# Fitting a helical minibinder to an ASCH domain-containing protein

Target, an ASCH domain-containing protein from Novosphingobium: MKALTVHQPFASLIMAGAKPYEFRSWRPHAAMIGQRVVIHASSRKISKPLAADLFVAVRDQALSSIVTATLDPAKALPVLARAWEPAGEPLPLSAGLGTVIIGQPIPAQEVADAPGLPLAEGEQDLWAWPMLDVQRWTQPAPESGAQRFWHWTRS

Starting design, a 67-residue minibinder: MDEELKKEVKKVAEDYLDKYKKTGNKDFYIIAKGIESFGEYFFELYKNGEISNLEGLEKLLDYYENQ

Computed backbone of the complex, before any changes:
Amino acid sequence: MKALTVHQPFASLIMAGAKPYEFRSWRPHAAMIGQRVVIHASSRKISKPLAADLFVAVRDQALSSIVTATLDPAKALPVLARAWEPAGEPLPLSAGLGTVIIGQPIPAQEVADAPGLPLAEGEQDLWAWPMLDVQRWTQPAPESGAQRFWHWTRS
Amino acid sequence: MDEELKKEVKKVAEDYLDKYKKTGNKDFYIIAKGIESFGEYFFELYKNGEISNLEGLEKLLDYYENQ
């Protein structure tokens, strides 16, 4: 099984069912479409300004990016609160969180066009990867990540 | 209602807005807005009975007050 490394809080947002699309400047190989992959949280610590900005955007429904505009607020806010709250249980880092099926990638513009959302500068060349059939593990599986798709050796 | 904690949320957020005004660092402005929005979120949860206390908000304010 392959893994895809994602920065927090976005890895946990996917696993909560709050983030229906992963946005990348590249497309998965055709052989990866319809395949189940591990979502792995990177080692990168979440910056508090980023966590605050995402929380405010989602709670106040500010359409600041295609990422925040496509989140489910009810499912996203508890995750973002954990990312923001310094004394709470932190979101997992350097760990597999569960699995998803990669759907057919579409241009980010098509995601924005359907609800009539304008793309921000820098979003115009992104691909939206549907994150389908989310299966969250009860325990994160500690593992270091790699770039792009990499081989997951734990079951 | 814990009016003292509401005043503390406002005070800590205003301190960060002042840091932004003195330094021009937008991270302080963003954190200030985050403190206000998170405070309102926590008070809503408390009023609705979704959480039983405001300890998480108190710890957040202590953290950002001491940065």

The target site was largely helical. Pro49, Ala52 and Asp53 lay at one end, Phe55, Leu77, Ala81 and Trp84 formed a nonpolar patch with Arg59 at its edge, and a loop carried Glu85, Pro86 and Ala87. The binder's second helix lay along the helical part, while its third helix met Trp84 and the loop.

All structures and binding changes described here were computed, not measured in the lab. Each mutant was made from the current lead, the best design up to that point, and compared with it.

## The contact faces of the second and third helices

The first mutant combined E4K, G34A, G56R and D62E, and the expectation was that it would bind far more weakly. No reliable pose emerged. Binder Glu4 and Asp62 had made no steady contact, Gly56 had grazed target Glu85, and Gly34 had lain against target Ala52, Val56 and Trp84. An added methyl at position 34 may have crowded that surface, though no edit was isolated.

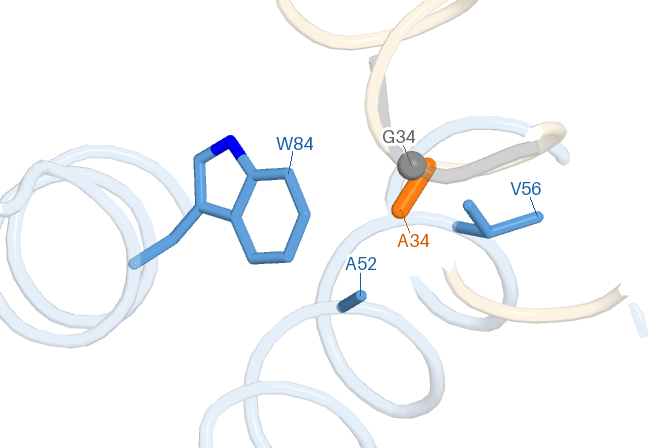
G34A, overlaid on the earlier pose, is shown by target Ala52, Val56 and Trp84, with old side chains gray, new ones orange and target residues blue. Throughout, dashed lines are the polar contacts of just the one model drawn; the text goes by what most predictions agree on, which may be fewer bonds.

Introduced together, E44Y and L60I gave a predicted affinity that was badly compromised, with no dependable pose. Binder Glu44 had formed a salt bridge with target Arg59, which neutral tyrosine cannot do. Binder Leu60 had rested on target Trp84 and Pro86, where isoleucine, branching nearer the backbone, might fit differently.

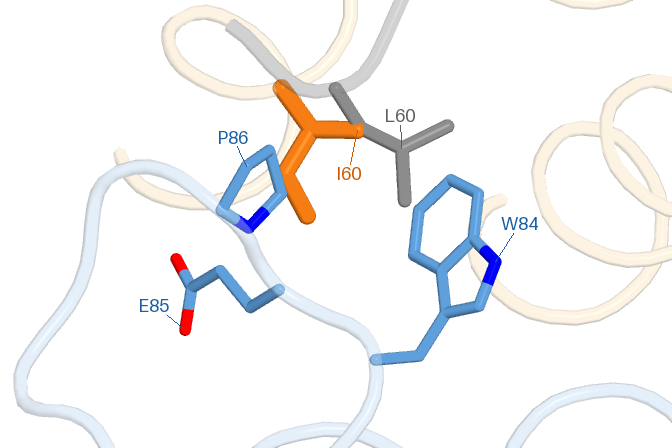
L60I is shown beside target Trp84, Glu85 and Pro86.

With D27S, S37Y, E44D and Y64W introduced, the modelled affinity fell steeply and the binder's placement became uncertain. Four contacts were altered at once: binder Asp27 with target Pro49, Ser37 with target Phe55, Glu44 with target Arg59, and Tyr64 with target Trp84 and Pro86. The bulkier rings or the shortened acid could each have been responsible.

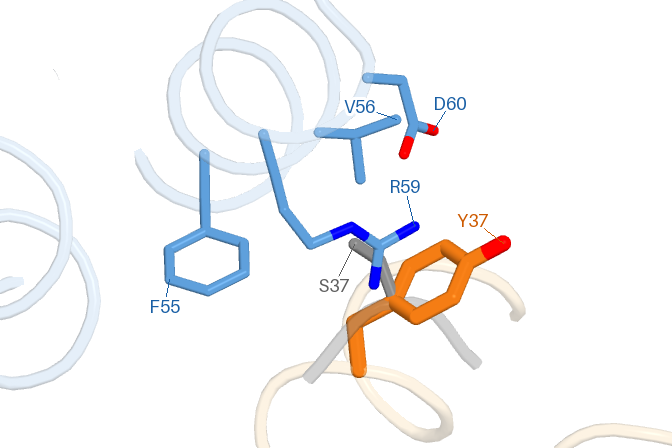
S37Y is shown among target Phe55, Val56, Arg59 and Asp60.

The model suggested that I31V, S37V, F38M and E40R greatly hindered recognition of the target, and it found no convincing complex. Binder Ile31 had touched target Pro49, while Ser37 and Phe38 had shared target Phe55. Besides reshaping those contacts, the mutant put a positive charge where binder Glu40 had paired with target Arg59, inviting repulsion.

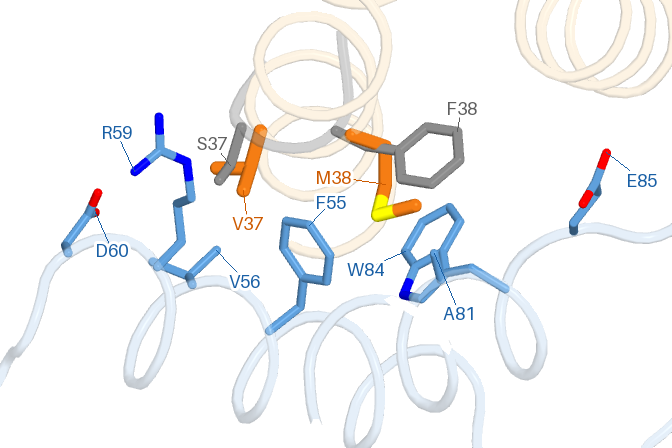
S37V and F38M are shown near target Phe55, Arg59, Ala81 and Trp84.

For S37T with L60I, the computed guess was much weaker binding, again without a trustworthy pose. Both edits placed a branch next to the backbone, one facing target Phe55 and the other target Trp84 and Pro86. Such residues are less comfortable in helices, which may have mattered.

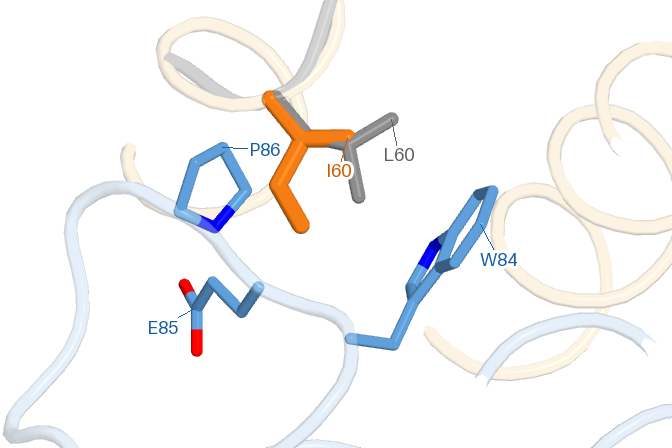
L60I is overlaid on the earlier pose by target Trp84, Glu85 and Pro86.

## The ends of the second helix

Placed in the binder, I30V and E40K left the predicted affinity severely reduced and the pose unresolved. Valine took a carbon from binder Ile30, which had covered target Pro49, Ala52 and Asp53. Lysine reversed the charge facing target Arg59. Either change could have been costly.

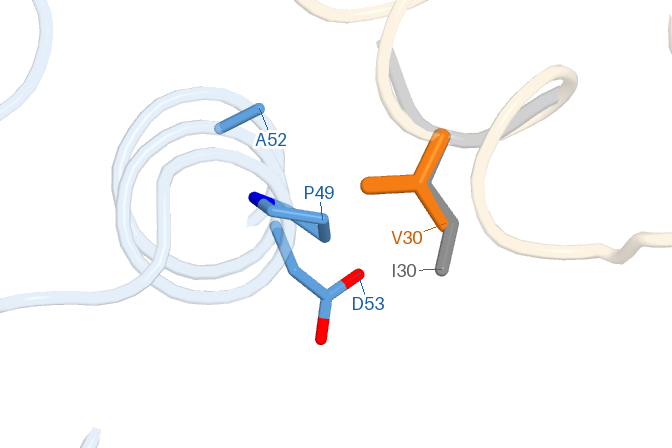
I30V is overlaid on the earlier pose by target Pro49, Ala52 and Asp53.

With D27W alone, the computed affinity dropped sharply and no credible pose remained. Binder Asp27 had sat against target Pro49. Aromatic rings often pack well on proline, but here the large indole perhaps lacked room, or the small acid had helped stabilize the start of its helix.

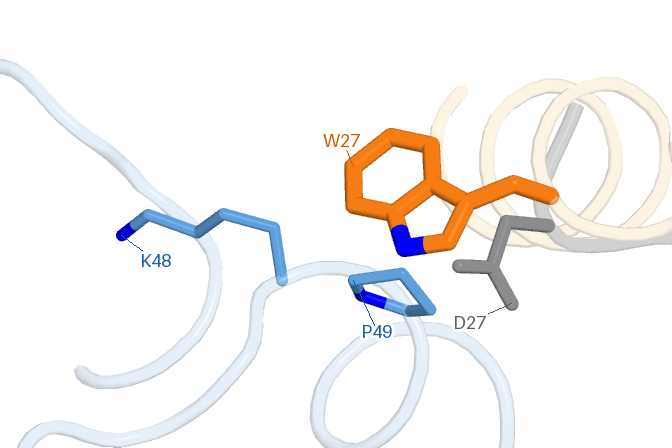
D27W is overlaid on the earlier pose by target Lys48 and Pro49.

According to the model, E44M strongly impaired recognition, leaving the binder without a reliable position. Methionine is similar in length to glutamate but uncharged, so this single edit suggested that the salt bridge from binder Glu44 to target Arg59 mattered. Aspartate had also appeared in a poorly scoring group, so charge alone might not suffice.

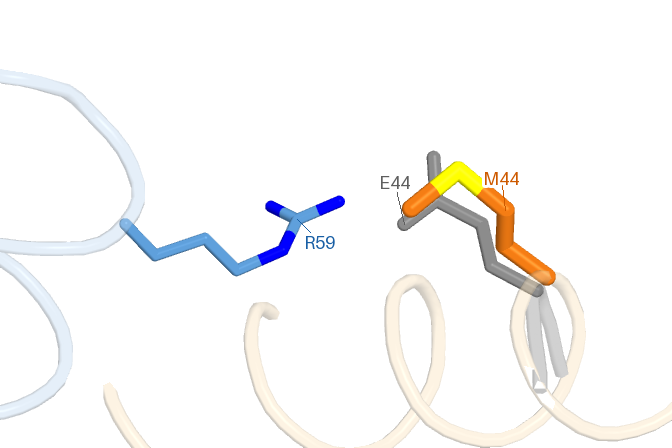
E44M is overlaid on the earlier pose opposite target Arg59.

## The surface around target Trp84

G34A, F38L, F42M and L60Y together were expected to weaken binding greatly, and they yielded no dependable complex. Binder Gly34, Phe38 and Leu60 had all bordered target Trp84, and Phe42 had brushed target Glu85. With so much neighboring packing changed, no single cause could be assigned. The starting design remained the current lead.

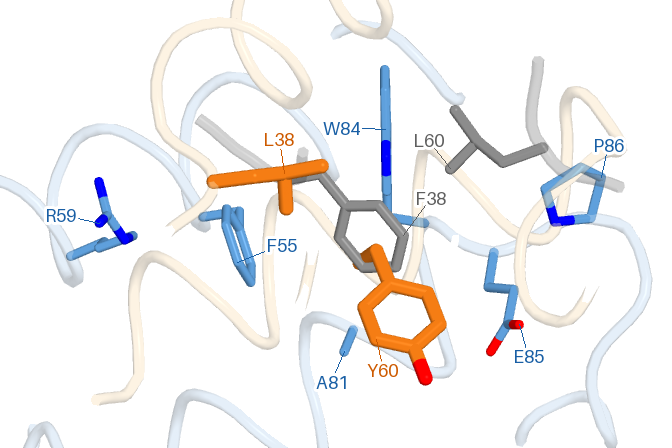
L60Y and F38L are overlaid on the earlier pose by target Phe55, Ala81, Trp84 and Pro86.

Introduced as a pair, K11E and I31M gave a predicted affinity that was improved, and both were carried forward. Binder Ile31 had contacted only target Pro49, whereas the longer, flexible methionine also reached target Lys48 and Trp84. Binder Tyr64 gained a hydrogen bond to the backbone of that tryptophan. Position 11 made no steady contact before or after, so methionine was the likelier contributor, although it was not tested alone.

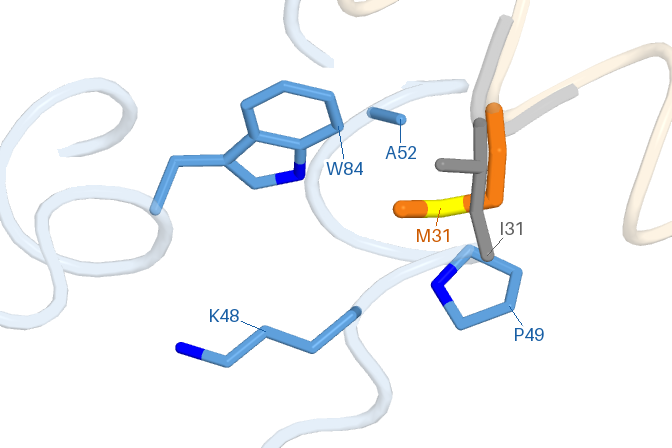
I31M is shown among target Lys48, Pro49, Ala52 and Trp84.

With K33N, G34Q, F38H and Y64F in place, the modelled affinity plunged and the pose became unreliable. Binder Lys33 had only skimmed target Val56. Glutamine added bulk at position 34, histidine brought polarity to the nonpolar patch at target Phe55, Ala81 and Trp84, and phenylalanine lacked the hydroxyl that binder Tyr64 had offered to the target's backbone. Any of these could have hurt.

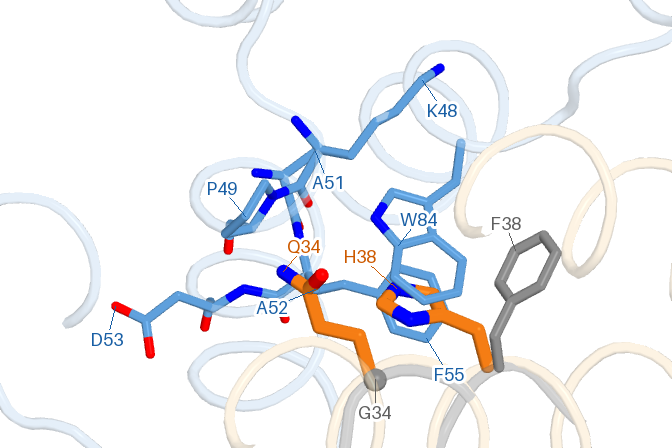
F38H and G34Q are overlaid on the earlier pose near target Ala52, Phe55 and Trp84.

The model indicated that F28H, M31F, K47E and G56A markedly hindered recognition. Binder Phe31 touched the same target residues as methionine had, Lys48, Pro49 and Trp84, and the other three positions made no steady contact either way. However, the hydrogen bond from binder Tyr64 disappeared. The rigid ring may have shifted the fit around target Trp84, but the contacts did not fully explain so large a loss.

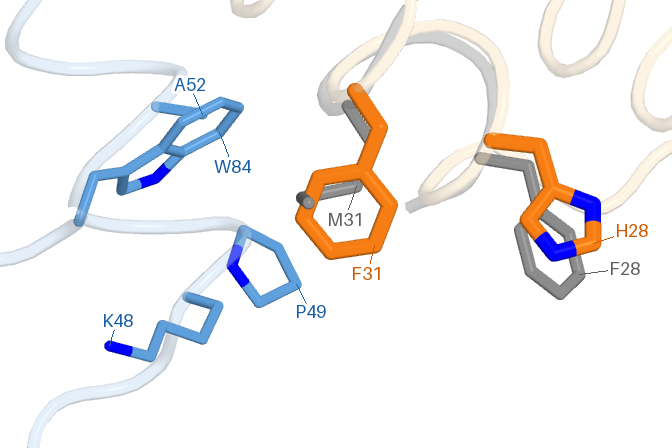
M31F and F28H are shown near target Lys48, Pro49, Ala52 and Trp84.

## The third helix and the target's loop

The prediction for G56R by itself was stronger binding, and this mutant became the current lead. Binder Gly56 had made no steady contact, while arginine formed a salt bridge with target Glu85. That attraction apparently outweighed the like charge of nearby target Arg82. The same edit had appeared in the first mutant, showing how a useful change can be hidden by its companions or its background.

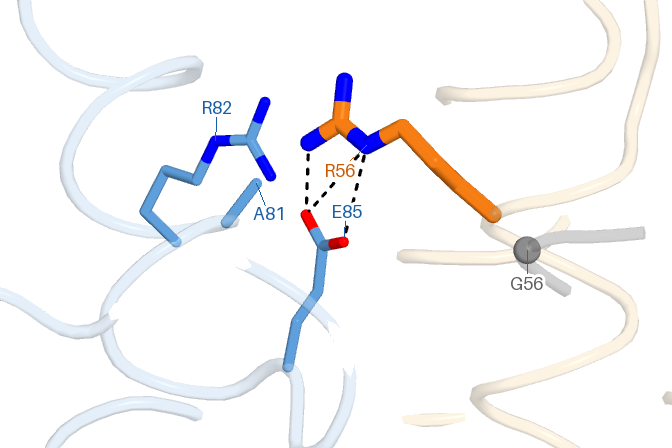
G56R is shown beside target Ala81, Arg82 and Glu85.

Added to that design, L60F gave a higher computed affinity and was kept. Leucine and phenylalanine both lay on target Trp84, Glu85 and Pro86, so no new partner accounted for the gain. The broad, flat ring probably covered the same surface better. Tyrosine had been tried here only alongside other edits, so its own effect remained unknown.

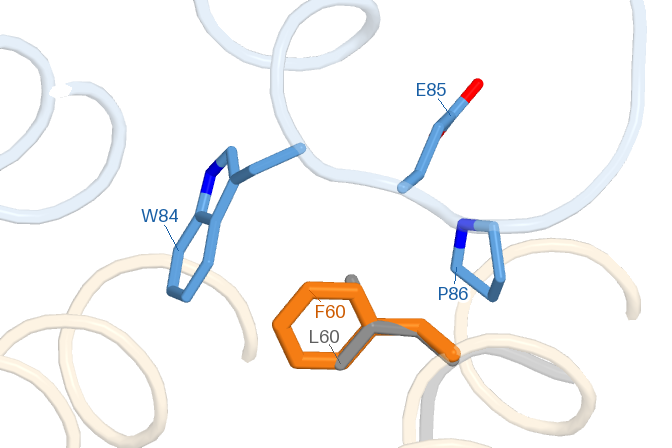
L60F is shown against target Trp84, Glu85 and Pro86.

## The middle of the second helix

With D15K, K19R, F38L and S52E introduced, the predicted affinity rose, and all four passed into the current lead. Only binder position 38 had steady target contacts. Leucine retained those with target Phe55, Ala81 and Trp84 but gave up the one with Glu85, and binder Lys59 picked up contact with target Ala87. A smaller nonpolar residue may have let the helices settle better, although the other edits could have contributed indirectly. F38L had fared poorly in an earlier combination, so context mattered.

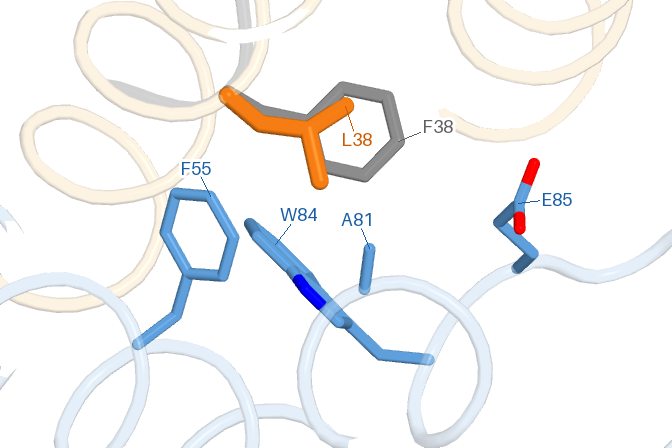
F38L is shown among target Phe55, Ala81, Trp84 and Glu85.

The model suggested that E40R with Y64H hindered recognition. Binder Arg40 found a salt bridge with target Asp60, but now faced the like charge of Arg59, its position's former partner. Binder His64 lost both the packing and the hydrogen bond that tyrosine had made with target Trp84. Elsewhere, binder Ile35 left that tryptophan and Ser37 lost a hydrogen bond to target Arg59. The new ion pair evidently did not repay these losses.

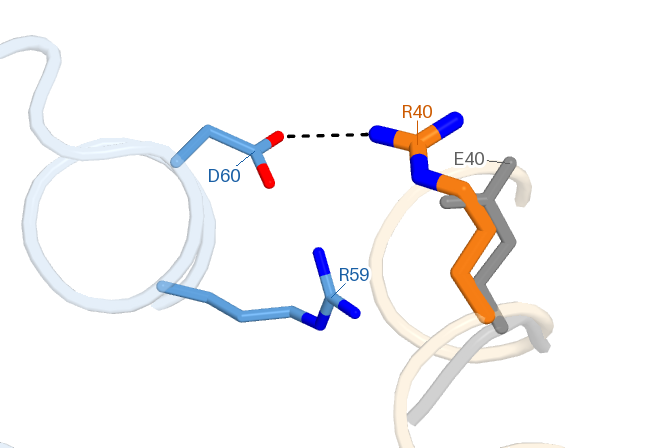
E40R is shown opposite target Arg59 and Asp60.

G34F was expected to weaken binding by a wide margin. Where binder Gly34 had made only glancing contact, phenylalanine pressed on target Ala52, Phe55 and Trp84, and binder Arg56 gained packing on target Glu85. Yet binder Asp27 lost target Pro49, Ile30 lost Ala52, and Met31 lost Lys48. The ring seemed to wedge that end of the helix away. Alanine and glutamine had also been in disfavored mutants, consistent with there being little room here.

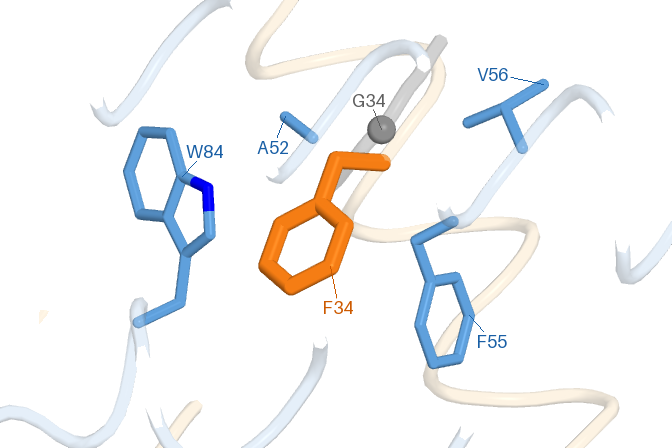
G34F is shown among target Ala52, Phe55, Val56 and Trp84.

Introduced on its own, L38Y gave a predicted affinity far below that of the current lead. The binder's tyrosine kept contact with target Ala81 and Trp84, and it packed against and hydrogen bonded to Glu85, but it lost Phe55. Reaching a polar partner apparently drew it out of the nonpolar patch, so an added hydrogen bond was no guarantee of improvement.

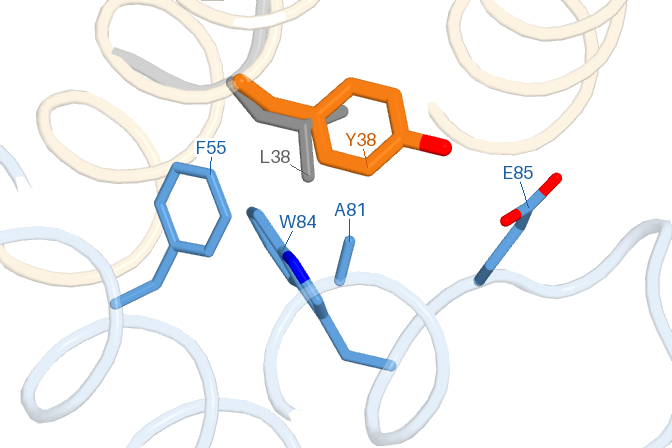
L38Y is shown near target Phe55, Ala81, Trp84 and Glu85.

## The interface as a whole

The best design carried K11E, D15K, K19R, I31M, F38L, S52E, G56R and L60F. It was predicted to bind far better than the starting design, with a confidently modelled interface.

Final design: MDEELKKEVKEVAEKYLDRYKKTGNKDFYIMAKGIESLGEYFFELYKNGEIENLERLEKFLDYYENQ

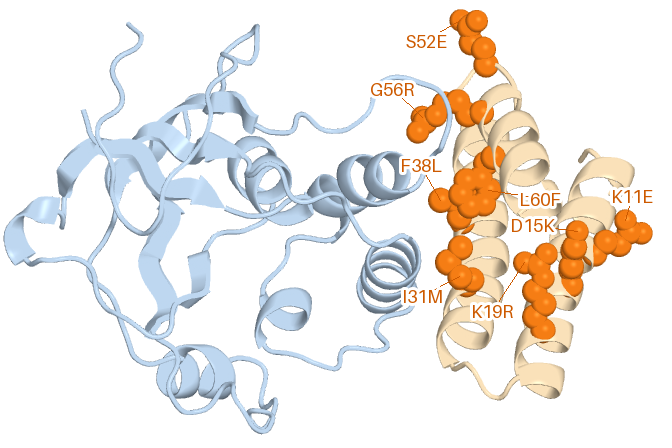
The final complex is shown with the target pale blue, the binder pale orange and side chains that differ from the start as orange spheres.

The predictions favored nonpolar packing around target Trp84, supplied by a flexible methionine at binder position 31, Ile35, a leucine at 38 that also reached target Phe55, and a phenylalanine at 60 spanning the loop. Binder Tyr64 added a hydrogen bond to the tryptophan's backbone. Binder Asp27 and Ile30 covered target Pro49, Tyr41 met target Phe55 and Leu77, and Lys59 and Tyr63 rested on the loop.

Around this core, they favored complementary polar groups: glutamates at binder positions 40 and 44 for target Arg59, a small serine at 37 hydrogen bonding to target Arg59 and Asp60, and arginine at 56 for target Glu85. Position 34 fared best as glycine. The clearest things to avoid were large rings at binder positions 27 and 34, tyrosine at 38 and loss of the acid at 44. Positive charge at 40 and replacement of Tyr64 also looked unfavorable, though both were seen only in combination with other edits.